The target was an IPT/TIG domain-containing protein from a Vulcanimicrobiota bacterium. Its binding site spanned several strands and neighbouring loops, which a 91-residue minibinder faced mainly with its second and third helices.

Target sequence: MRWLSLCVAAIATASMLWTTACTSSTTIKTVCPQTLSFPVALIYPAASATNVPVNAGTILVQGGFTGRDVSVVVMSLSPPSSLVVQAPLGPPPTPLPTPLSTPAILARYPLASIAMPQLVVNTEYSVVMVENFAASPVCPAISQPLGGFITQP

Starting binder: NDDDDDDDDKKFEKILKDILKELKKIYKAGVSAKSIKKLHKAIRKLNRASMDYYDKNGNYVPKSAQKLLQQINQLYELLLKILREKKAAAQ

Computed backbone of the complex, before any changes:
């Protein structure tokens, strides 16, 4: 009768080890990036700018995004639609829009742009950078807000 | 000075905690037209702090800072969604 108690204890120990192993398997998300890890800023329009022209036709960003799968998302905070554009980075336009607000720290980093449609007056927009990981499809896209702006009356 | 590296990480994380606290205040108080100014200010603070930190520290981001950044980004997106829904309802 007392030997049966030792067999029960061994089974319980094995069950605890199996449960621990399962718990360890569920922590794999530490491999995926959770945030951007390079400097970047909105250069045009400057973050928090007001009175932004509706016909400037571009958004400029500057940062350490070389070789990364990034896009810029611009959203309207006014109905009917929230999404204005989602586009990969392209070369900056010639001539550059003015005024620019370039942090000195970013001067050594690439300047890039996306094309913009004509915007709506008196409207707030938000700008977000999104990074995708097509080579690691288990990793969800990540984003960082770059700021917002308000168009001309 | 050898203390600067640990202090830089702690300074960055403190700024992130302050930003997250500000966004939570906006959420609790209810999103309004005045909230948008505070949202812009919070994101300017985030971008300035992150640019300075990433330039000094390369591609390294402490685990605790990553968690705070994720929470900030998620809450910011939620607050913008709420603001847009309120503007749509006021049409």
């Amino acid at each position: 009768m007392r030997w049966l108690s030792l067999c029960v204890a061994a089974i319980a120990t094995a069950s605890m080890l199996w449960t621990t192993a399962c718990t360890s398997s569920t922590t794999i998300k530490t491999v995926c990036p959770q945030t951007l890890s390079f400097p970047v800023a909105l250069i045009y329009p400057a973050a928090s700018a007001t009175n932004v022209p509706v016909n400037a036709g571009t958004i400029l960003v500057q940062g350490g995004f070389t070789g990364r799968d990034v896009s810029v998302v611009v959203m309207s905070l006014s109905p009917p639609s929230s999404l204005v554009v989602q586009a990969p980075l392209g070369p900056p336009p010639t001539p550059l829009p003015t005024p620019l607000s370039t942090p000195a720290i970013l001067a050594r980093y690439p300047l890039a742009s996306i094309a913009m449609p004509q915007l709506v007056v008196n409207t707030e927009y938000s700008v977000v950078m999104v990074e995708n990981f097509a080579a690691s499809p288990v990793c969800p896209a990540i984003s960082q807000p770059l700021g917002g702006f308000i168009t001309q009356p | 000075n050898d203390d600067d590296d640990d202090d830089d990480d702690k300074k960055f994380e403190k700024i992130l905690k302050d930003i997250l606290k500000e966004l939570k205040k906006i959420y609790k108080a209810g999103v309004s037209a005045k909230s948008i100014k505070k949202l812009h200010k919070a994101i300017r603070k985030l971008n300035r702090a992150s640019m300075d930190y990433y330039d000094k520290n390369g591609n390294y981001v402490p685990k605790s800072a990553q968690k705070l950044l994720q929470q900030i980004n998620q809450l910011y997106e939620l607050l913008l969604k709420i603001l847009r829904e309120k503007k749509a309802a006021a049409q």

Nothing was measured in the laboratory, so every structure and outcome here is a computed prediction. Each round mutated the parent, the best design up to that point.

## Round 1: L80K

L80K was a clear loser for predicted binding. Leu80, on the binder's third helix, had rested against the target's Leu77, whereas the variant could not be placed reliably. A charged lysine probably suited this hydrophobic contact poorly.

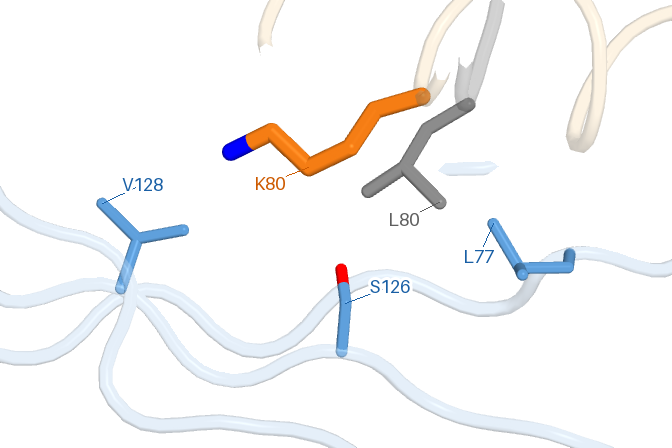
L80K overlaid on the parent's pose near target Leu77, Ser126 and Val128, with the old side chain gray, the new one orange and target residues blue. Each close-up shows one of several predicted models, with close polar atoms joined by dashes; only those that persist from model to model count as bonds in the text.

## Round 2: I43N

Relative to the parent, I43N seemed to strongly disfavor complex formation. Ile43, on the second helix, had lain against target Pro145 and Gly147, and no dependable binding mode emerged with asparagine. That flat stretch of strand may need a closely fitting nonpolar partner.

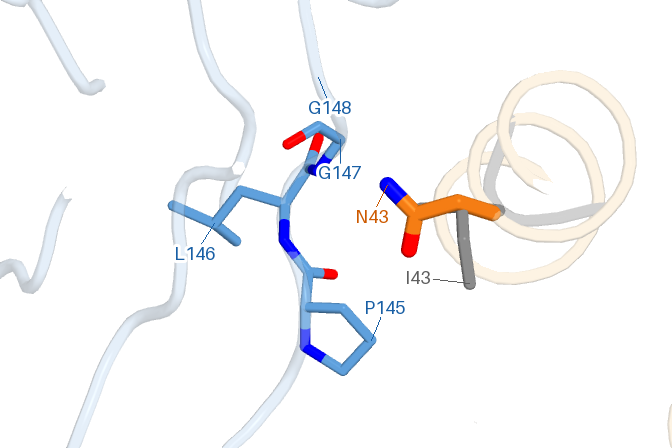
I43N overlaid on the parent's pose beside target Pro145 to Gly148.

## Round 3: K87I

The K87I variant's affinity was estimated to be far below the parent's. Lys87, late in the third helix, had only grazed target Leu77, Ser78, Pro79 and Glu124. Isoleucine packed against Ser78 and Pro79, so the contacts did not explain the loss, although removing a positive charge near Glu124 may have mattered.

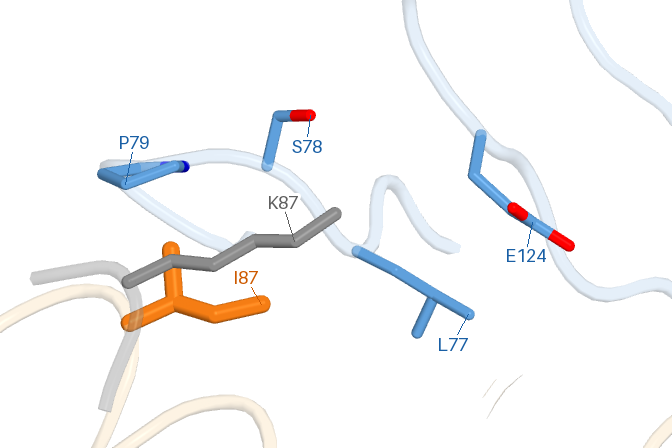
K87I beside target Leu77, Ser78, Pro79 and Glu124.

## Round 4: D55Q

Given D55Q, the binder was expected to bind much worse. Asp55, on the second helix, had formed a salt bridge with target Arg108 and a hydrogen bond with Tyr109. Neutral glutamine kept only the packing against target Ile105, suggesting that this loop needed the carboxylate.

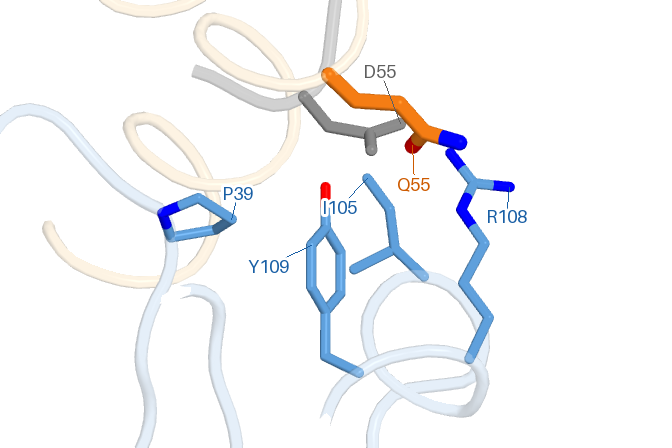
D55Q with target Pro39, Ile105, Arg108 and Tyr109.

## Round 5: Y54N

Under Y54N, predicted binding was far worse. Tyr54, on the second helix, had covered the target loop from Leu36 to Pro39 and hydrogen-bonded to the Leu36 backbone. The variant had no trustworthy pose, leaving it unclear whether losing tyrosine or introducing asparagine was responsible.

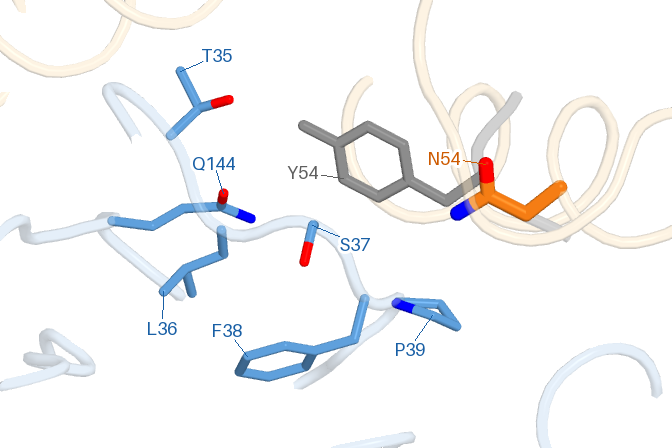
Y54N near target Thr35 to Pro39 and Gln144.

## Round 6: Y76H

Y76H counted as a loser for modelled binding. Both tyrosine and histidine at this third-helix position packed against target Pro145. Aromatic rings stack well on proline, and the smaller, more polar imidazole perhaps did so less effectively.

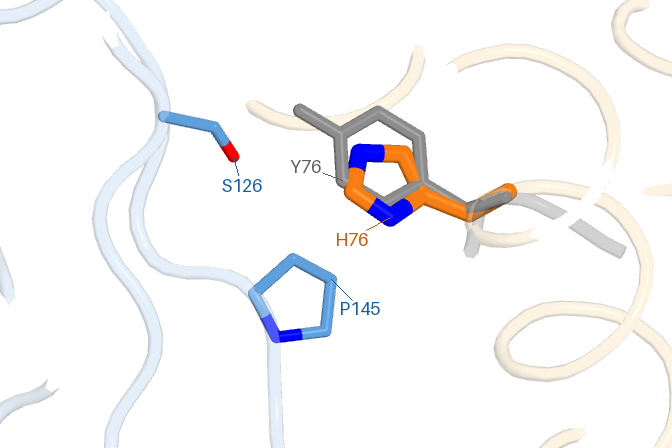
Y76H beside target Ser126 and Pro145.

## Round 7: R84V

Compared with the parent, R84V appeared to disfavor the complex. Arg84, on the third helix, had contacted target Leu77, Ser81 and Ser82 and hydrogen-bonded to the backbone of Pro80 and Ser81. Valine packed against Leu77, Pro79 and Ser81, but this apparently did not replace the hydrogen bonds.

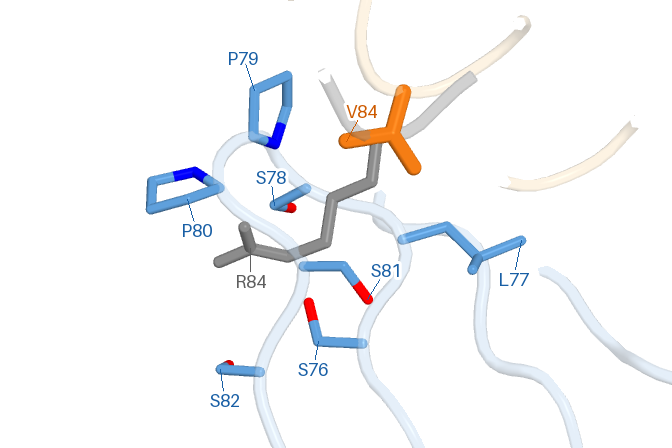
R84V against the target segment from Ser76 to Ser82.

## Round 8: K87P

Affinity with K87P was estimated to fall far short of the parent's. Lysine's light contacts gave way to a glancing one with target Pro80, and the binder shifted, losing contacts including the hydrogen bond from its Asp55 to target Tyr109. Proline may have distorted the helix while, like isoleucine, removing the charge.

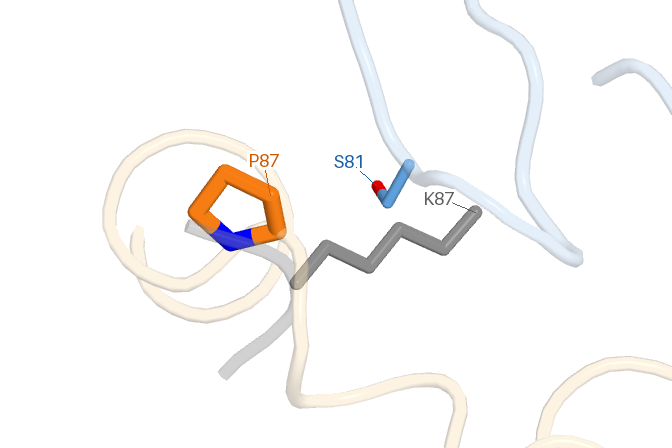
K87P near target Ser81, with the parent overlaid on the new pose.

## Round 9: Q70S

With Q70S, the binder was predicted to bind worse. Gln70, on the third helix, had hydrogen-bonded to target Gln34. Serine only brushed Gln34 and Thr35 and was presumably too short to keep that bond.

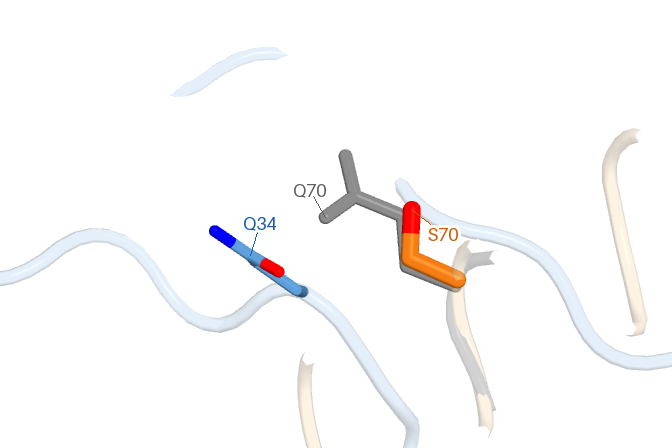
Q70S beside target Gln34.

## Round 10: I43L

Under I43L, computed binding deteriorated sharply. The packing on target Pro145 and Gly147 again gave way to an unreliable pose. Since leucine has the same size and hydrophobicity as isoleucine, the failure of both replacements suggested that the β-branched shape mattered.

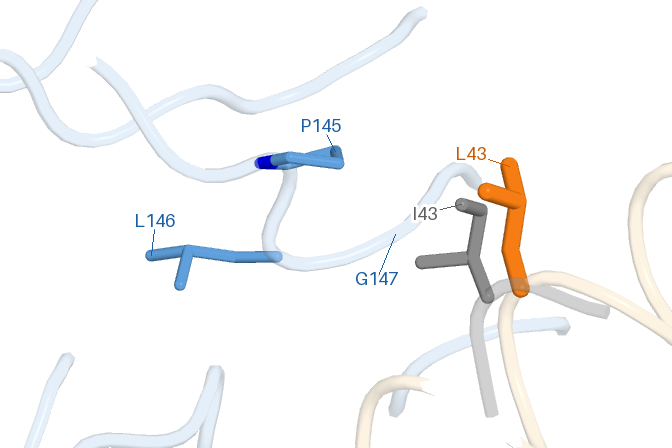
I43L overlaid on the parent's pose beside target Pro145, Leu146 and Gly147.

## Round 11: R44M

R44M ranked as a heavy loser for predicted binding. Arg44, on the second helix, had packed against and hydrogen-bonded to target Ser48, whereas methionine lay against Ala47. Binder Asn47 also lost its packing on target Leu146. In this pose, the loop seemed to prefer a long polar side chain.

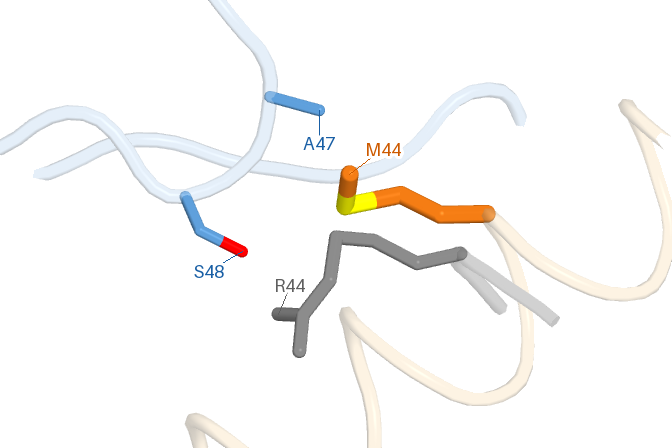
R44M with target Ala47 and Ser48.

## Round 12: G58Q

Relative to the parent, G58Q seemed to leave complex formation essentially unaffected, and it was not kept. Gly58, in the loop after the second helix, had scarcely reached target Ser37. Glutamine packed against target Pro39 and hydrogen-bonded to Tyr109, yet these additions brought no evident benefit.

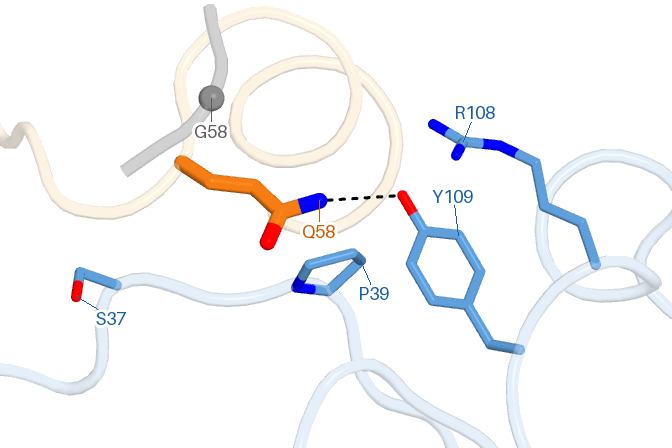
G58Q near target Ser37, Pro39, Arg108 and Tyr109.

## Round 13: Y54S

The Y54S variant's affinity was estimated to be higher than the parent's, and it became the new parent. Of tyrosine's contacts along target Leu36 to Pro39, serine retained only Pro39, and the binder moved. Its His40 gained packing on target Gly147 and a hydrogen bond to the Gly148 backbone. Its Asn47 exchanged target Leu146 for Ala41, and its Arg44 lost the bond to target Ser48. A very small side chain may have allowed a better seating that asparagine did not.

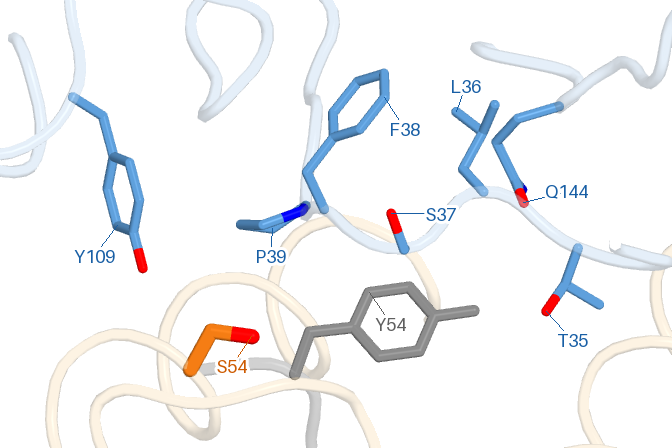
Y54S with target Thr35 to Pro39, Tyr109 and Gln144.

## Round 14: M51L

Given M51L, the binder was expected to bind about as well, so methionine stayed. Met51, on the second helix, had touched target Pro39, Val40, Ala41, Gln62 and Tyr109. Leucine packed against Pro39, Leu106 and Tyr109, suggesting that this largely nonpolar patch accepted either shape.

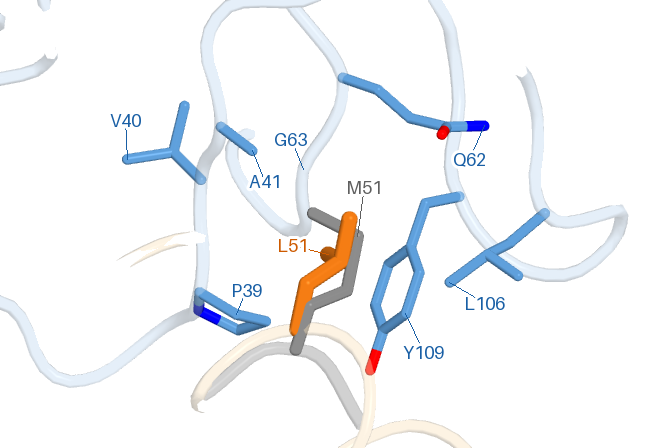
M51L among target Pro39, Val40, Ala41, Gln62, Gly63, Leu106 and Tyr109.

## Round 15: R84E

Under R84E, modelled binding was far worse. In this parent, Arg84 had packed against target Leu77 and hydrogen-bonded to Ser81, but the glutamate variant could not be positioned with confidence. Like valine, glutamate lacks arginine's reach and hydrogen-bond donors, and its negative charge may have added to the penalty.

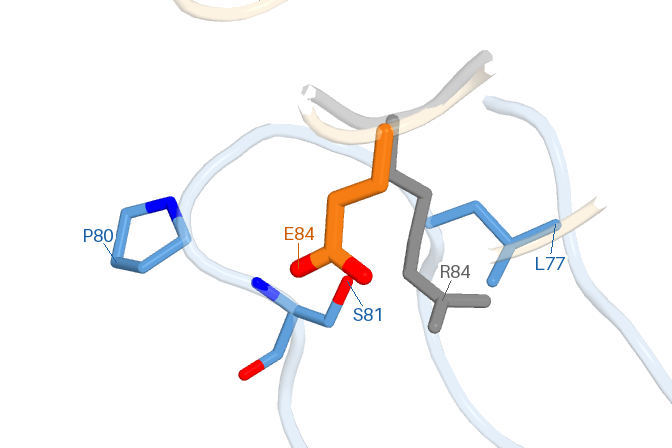
R84E overlaid on the parent's pose near target Leu77, Pro80 and Ser81.

## Round 16: H40F

H40F was a winner for predicted binding and was kept. His40, on the second helix, had lain over target Gly147 and Gly148, hydrogen-bonding to the Gly148 backbone. Phenylalanine gave up that bond but covered both glycines and reached target Leu77 and Phe149. Binder Lys37 also gained packing on target Thr50 and Ile150, and binder Ile43 on target Leu146. Glycines leave a strand's face open, and a hydrophobic ring plausibly covered it better.

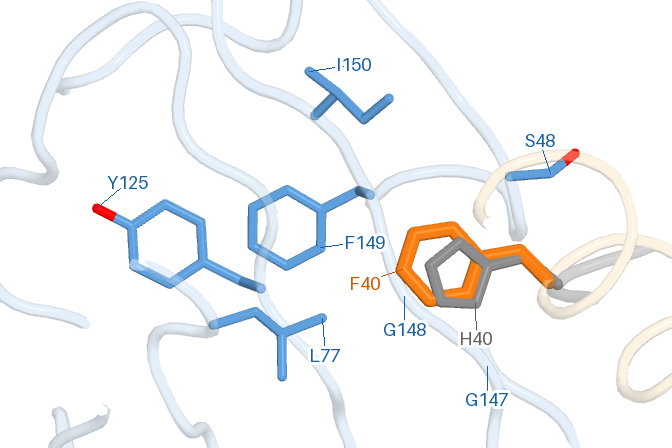
H40F with target Ser48, Leu77, Tyr125 and Gly147 to Ile150.

## What the target wanted

The best design carried Y54S+H40F. Its modelled interface was confident, and it was predicted to bind far better than the starting binder.

Final binder: NDDDDDDDDKKFEKILKDILKELKKIYKAGVSAKSIKKLFKAIRKLNRASMDYSDKNGNYVPKSAQKLLQQINQLYELLLKILREKKAAAQ

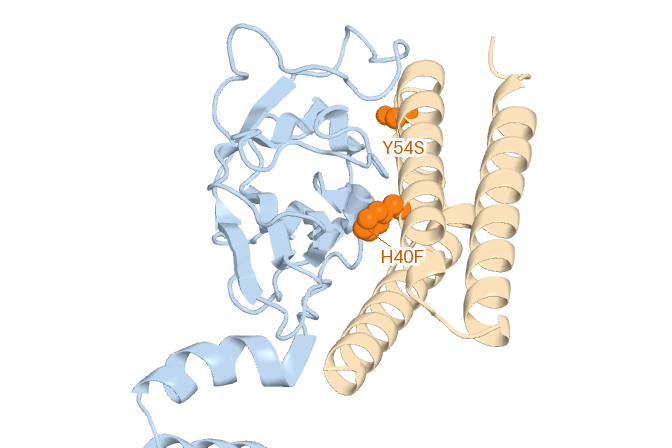
The final complex, with the target pale blue, the binder pale orange and the side chains that differ from the start as orange spheres.

The predictions favored nonpolar cover for the target strand from Pro145 to Phe149, supplied by binder Phe40, Ile43 and Tyr76. The target patch around Pro39 accepted methionine or leucine at binder position 51 and favored serine at 54. In the final model, binder Tyr60 lay along the target loop that Tyr54 had once covered.

Elsewhere, the predictions favored binder Leu80 and Arg84 facing the target's Leu77 loop, Asp55 paired with target Arg108, and Lys87, which finally formed a salt bridge with target Glu124. Long polar side chains were preferred at binder positions 44 and 70, although these were tested only before the pose changed.

The changes to avoid were a charge at binder position 80, loss of charge at 44, 55, 84 or 87, asparagine at 54, histidine at 76, and even a conservative replacement of Ile43. Extra contacts alone, as at position 58, did not improve predicted binding.